# A helical minibinder against a legume phosphotransfer protein

The target was a histidine-containing phosphotransfer protein from Fabaceae, the legume family. Its binding site was mostly helical, with a hydrophobic patch, an acidic loop and a lysine-bearing edge. The starting binder was a two-helix design of 64 residues.

Target sequence: MAEDKDALNKQLLDVIFCMKQEGMVDDHFIYVYSLRENTEDPFFLVALIPEFCSQAREVINQLTHALNNPLLVSCDTMKEYVYKVKGSALSLGASRMAQAFSHFQCAIDNASQEQCIIALNQAKHEFTSLEEKLHVIVQGYNVPEIQKANLCLLM

Starting binder: NRREELRREMLRLFFQQADLYADIEAVKDSGDPDDEEELEDLIRQLLAVARQLNAADEEYRRAR

Nothing was measured in the laboratory: every structure and outcome was computed. Each step mutated the current lead, the best design up to that point, and was compared with it.

## The edge around target Tyr83 and Lys86

Under E25T, predicted binding was far worse. In the binder's first helix, Glu25 had packed against target Lys86 and Leu90 and formed a salt bridge with the lysine. The shorter, neutral threonine touched only target Tyr83, suggesting that reach, charge or both mattered.

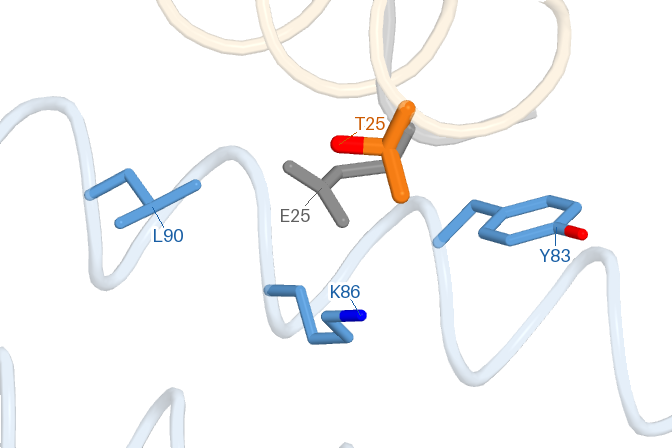
E25T beside target Tyr83, Lys86 and Leu90, with the old side chain gray, the new one orange and target residues blue. In every panel, a dashed line is a polar contact in that particular model; the text goes by what most predictions agree on, which may be fewer bonds.

After E25W, the modelled affinity was much lower. Tryptophan reached target Lys86 and Leu90, as well as Tyr83, but could not form the salt bridge. Since both small and large neutral replacements fared badly, the charge pair was probably important.

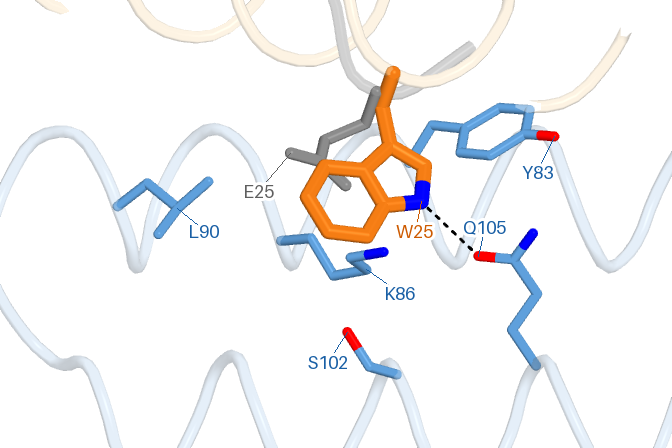
E25W with target Tyr83, Lys86 and Leu90.

With D29Y installed, the design was expected to be a far inferior binder. Binder Asp29 had formed a salt bridge with target Lys79 and hydrogen bonds with Tyr83 and Gln105. Tyrosine exchanged these for packing on target Gln105 and Asp109 and a hydrogen bond to the latter. Removing the like-charge pairing with Asp109 apparently did not repay the lost polar network. The starting design remained the lead.

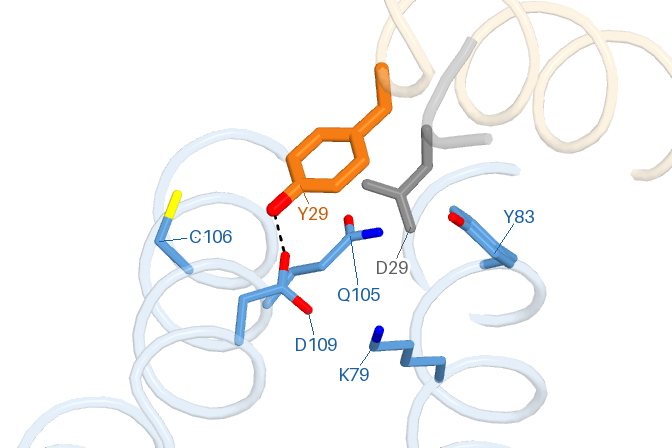
D29Y among target Lys79, Tyr83, Gln105 and Asp109.

## The acidic loop and the central groove

With R7Q, M10A and A18N in place, predicted binding was far weaker, and no reliable complex emerged. Binder Arg7 had paired with target Asp41 and rested on Phe43, Met10 had covered target Phe44, and Ala18 had grazed target Gly87, Ser88 and Ser91. Lost charge, lost packing or crowding could each have been responsible.

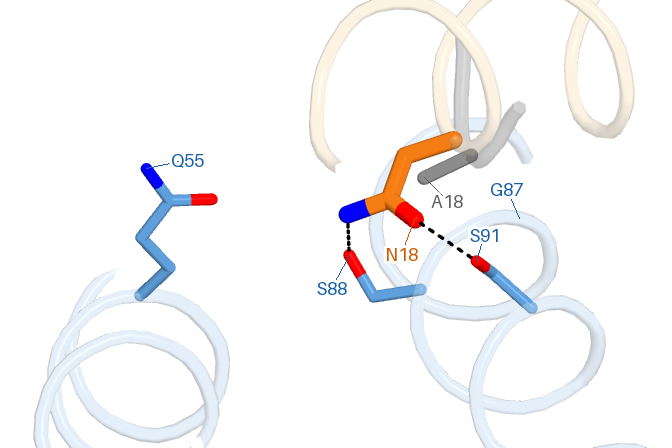
A18N near target Gly87, Ser88 and Ser91.

The computed outcome of D57H was a large improvement, and this variant became the current lead. On the binder's second helix, histidine kept the aspartate's packing against target Leu35 and added a hydrogen bond to target Glu37. That bond did not persist in later models, so removing a negative charge near the acidic loop may have mattered more.

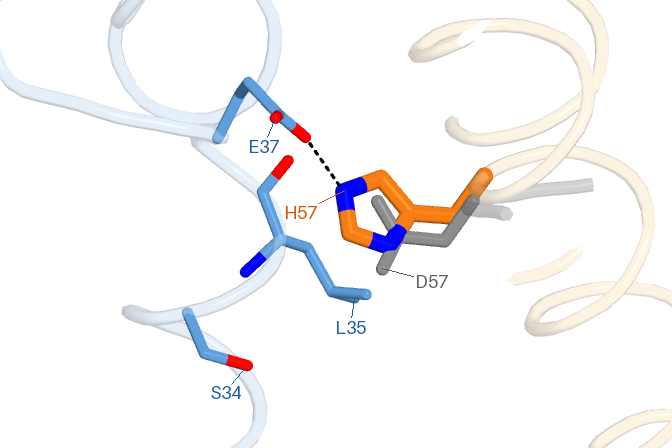
D57H beside target Ser34, Leu35 and Glu37.

Under A22G, predicted binding was essentially unaffected, and the lead kept alanine. Its methyl group had packed on target Tyr83, which glycine only brushed, while binder Glu25 picked up contact with that ring. The bridge from binder Asp29 to target Lys79 also disappeared, suggesting that it was dispensable by itself.

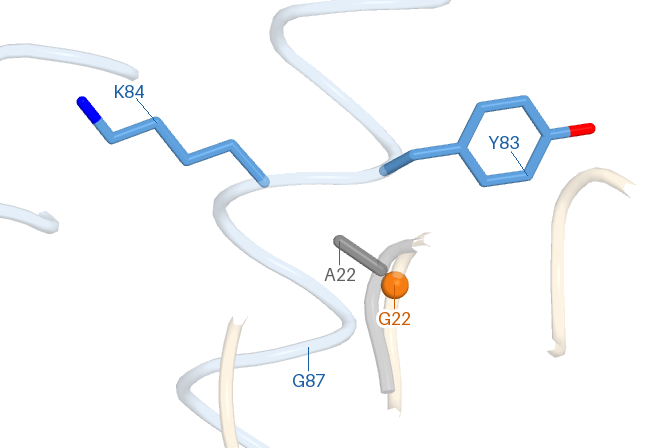
A22G facing target Tyr83, Lys84 and Gly87.

## The hydrophobic patch and its rim

After R3K, F15W and S30R, the predicted affinity was higher, and all three mutations entered the lead. Binder Lys3 preserved the arginine's salt bridge to target Asp41, while position 30 made no steady contact before or after. Trp15 retained the phenylalanine's packing on target Leu48, Glu51, Phe52 and Gln55 and added a hydrogen bond to Glu51, as an indole NH can. Binder Ala18 also gained a backbone hydrogen bond with target Ser91. Tryptophan was a plausible contributor, but its effect was not isolated.

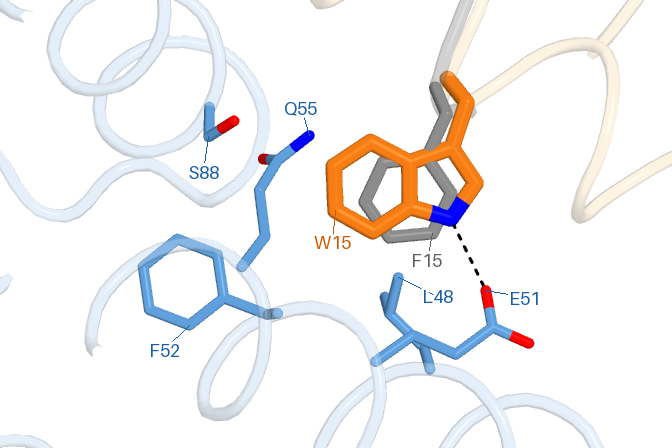
F15W against target Leu48, Glu51, Phe52 and Gln55.

With L11I, E37D and L47A installed, the design was modelled as an equivalent binder, leaving the lead unchanged. Binder Leu11 had packed on target Phe44, Ala47 and Leu48, whereas isoleucine held only Phe44. The binder's own positions 37 and 47 had no steady target contacts in either form.

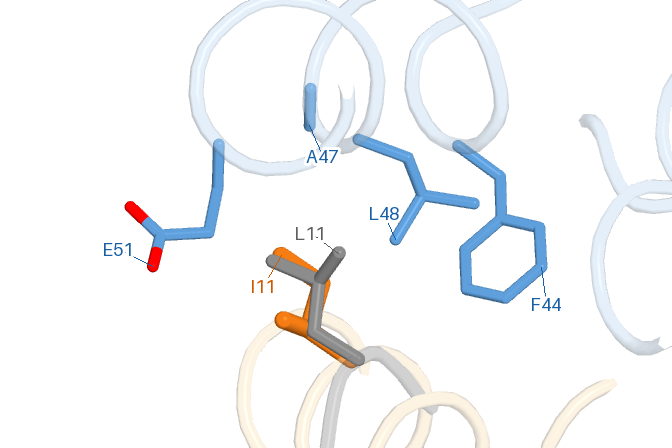
L11I near target Phe44, Ala47 and Leu48.

With L11I alone, predicted binding was about the same as for the current lead, which retained leucine. Isoleucine, branched nearer the backbone, again held only target Phe44. Binder Met10 gained packing on target Phe43, and binder Lys3 switched from target Asp41 to Glu37. Such adjustments may have offset the smaller footprint.

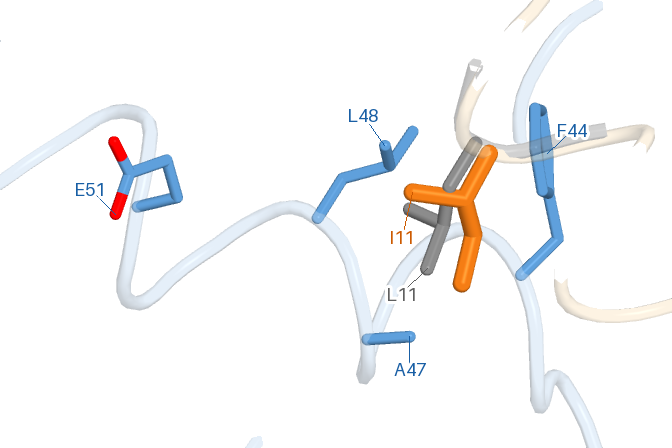
L11I with target Phe44, Ala47, Leu48 and Glu51.

The modelled outcome of R61K was no real change, and it was not adopted. Binder Arg61 had lain against target Glu37, which lysine scarcely reached. Close packing seemed unnecessary here, although both residues supplied a positive charge.

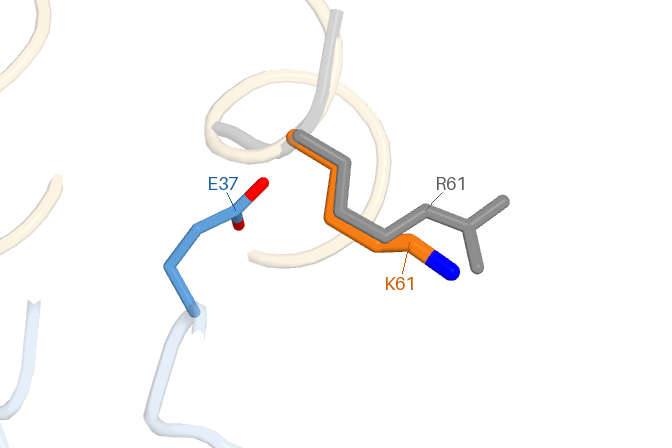
R61K near target Glu37.

Under R7E, L11N and W15F, predicted binding was far worse, with no dependable placement of the binder. Glutamate reversed the charge that had paired with target Asp41, and asparagine put a polar amide where leucine had met target Phe44, Ala47 and Leu48. Phenylalanine gave up the hydrogen-bond donor for target Glu51, but had already been accommodated in the starting design. The first two mutations were therefore the likelier causes.

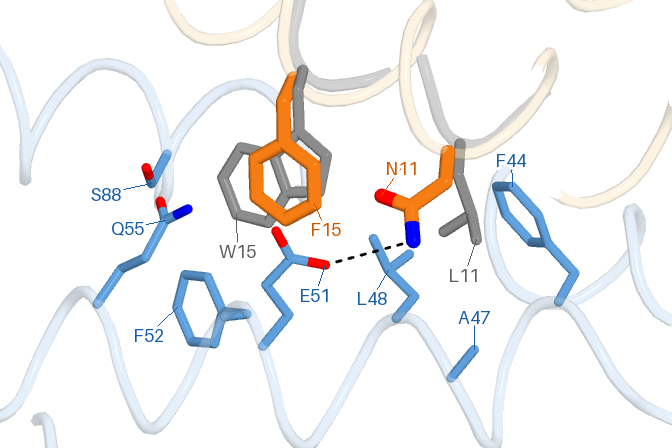
W15F and L11N with target Phe44, Leu48, Glu51 and Phe52.

## The flank at target Leu35 and neighboring surfaces

After I43H, L53M and N54F, the expected affinity was about the same, and none was kept. Binder Met53 packed on target Leu35 just as leucine had. Binder Asn54 had only skimmed target Tyr31, and phenylalanine found no steady partner. Binder position 43 lacked one throughout.

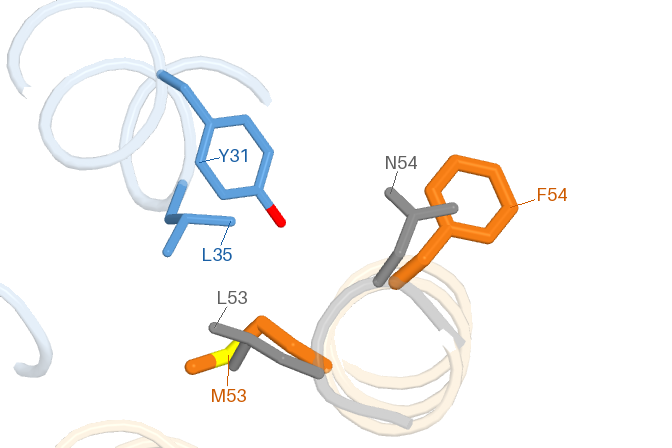
L53M and N54F beside target Tyr31 and Leu35.

With L11I, N54F and Y60A installed, the predicted result was a comparable binder, so the lead stood. Binder Ile11 touched target Phe44 and Leu48, and Phe54 grazed target Tyr31. Alanine removed binder Tyr60's packing and hydrogen bond with target Asp41, and binder Lys3 lost its bridge to that residue. Neither interaction appeared essential in this combination.

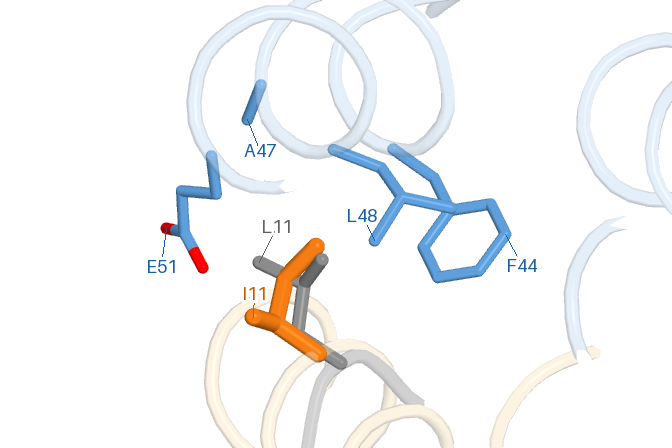
L11I beside target Phe44, Ala47 and Leu48.

With L11I, A55D and R61K in place, modelled binding matched that of the current lead, which was retained. Binder Ile11 kept only target Phe44, position 55 still had no steady contact, and Lys61 lightly touched target Arg36 and Glu37. Binder Trp15 lost its packing on target Leu48 and its hydrogen bond to Glu51, cautioning against giving that bond much credit.

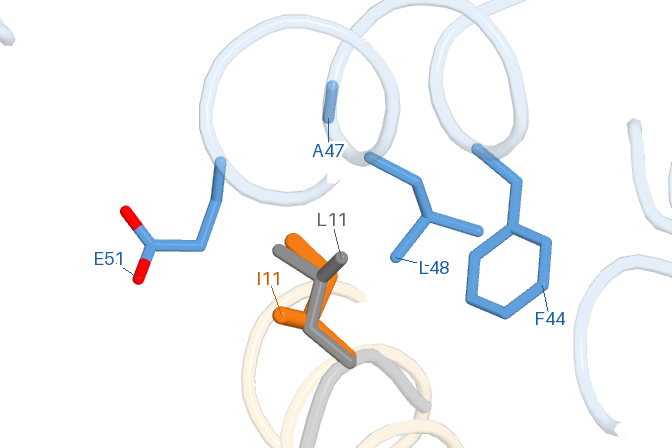
L11I facing target Phe44, Leu48 and Glu51.

The predicted outcome of L11I, W15F and H57F was a large loss, and the variant was discarded. Binder Ile11 held target Phe44 and Ala47. Phe15 kept the tryptophan's packing partners without the bond to target Glu51, and Phe57 packed on target Leu35 as histidine had. Binder Ala18 lost its backbone bond with target Ser91. Because L11I alone was neutral, suspicion fell on positions 15 and 57, though the modest contact changes did not explain so large a drop.

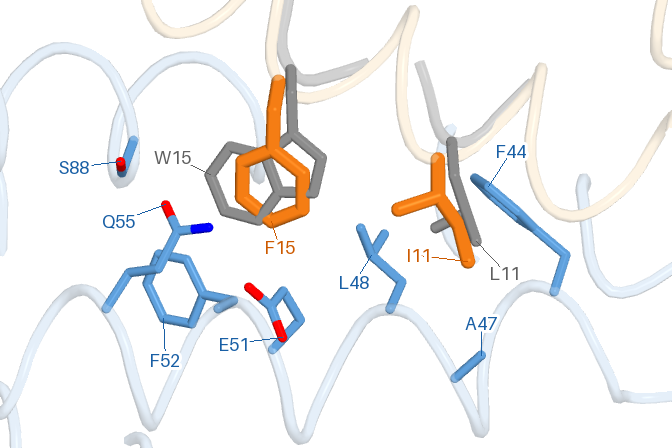
W15F and L11I with target Phe44, Ala47, Leu48 and Glu51.

Under L11I, A22G and L53Q, computed binding was about the same, and the lead stayed. Binder Ile11 touched only target Phe44, and Gly22 loosened the contact with target Tyr83. Binder Gln53 still packed on target Leu35, suggesting that a polar side chain with an aliphatic stem could substitute for leucine.

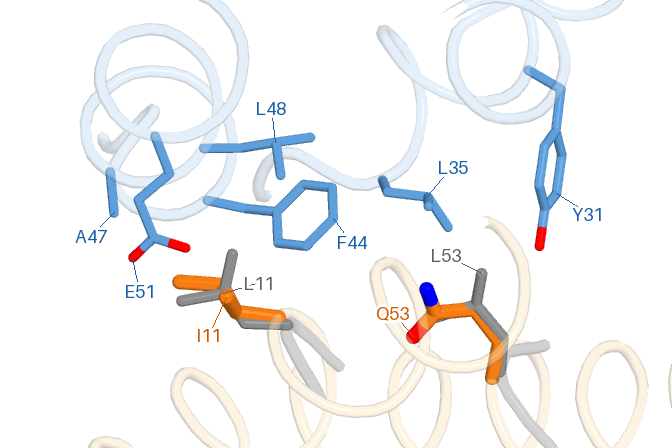
L11I and L53Q with target Leu35, Phe44 and Leu48.

After R62A, the predicted affinity was unchanged, and arginine was kept. Neither side chain made steady target contact at this position near the binder's C-terminus, consistent with the neutral result.

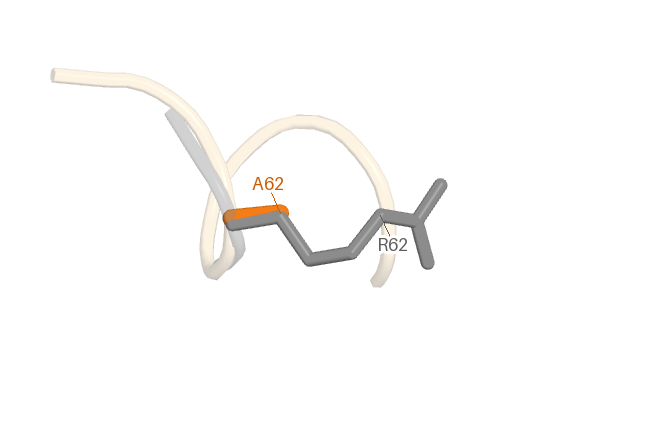
R62A, with no target residue close enough to be drawn.

## What the target asks of a binder

The best design carried R3K, F15W, S30R and D57H. It had a confidently modelled interface and was predicted to bind far better than the starting design.

Best binder: NRKEELRREMLRLFWQQADLYADIEAVKDRGDPDDEEELEDLIRQLLAVARQLNAAHEEYRRAR

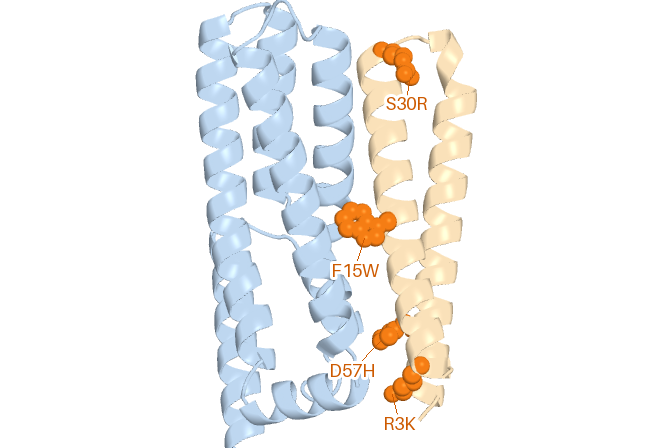
The whole final complex, with the target pale blue, the binder pale orange and side chains that differ from the start as orange spheres.

The predictions favored a first helix with acidic residues at one end of the interface and basic residues at the other. Binder Glu25 paired with target Lys86, binder Asp29 bonded to target Tyr83 and Gln105, and binder Arg7 met target Asp41. Between them, binder Met10, Leu11, Phe14, Trp15 and Tyr21 covered the surface from target Phe44 to Leu90, although Phe14 and Tyr21 were never varied. On the second helix, His57 gave the clearest single gain, and Trp15 and His57 were best retained together.

Binder positions 11, 22, 53, 54, 60, 61 and 62 tolerated at least one substitution. The predictions argued against neutral replacements for Glu25, a bulky ring at 29 and an acid at 57. Less certainly, since these changes came in groups, they also disfavored removing the positive charge at 7 or making the hydrophobic residues at 10 and 11 small or polar.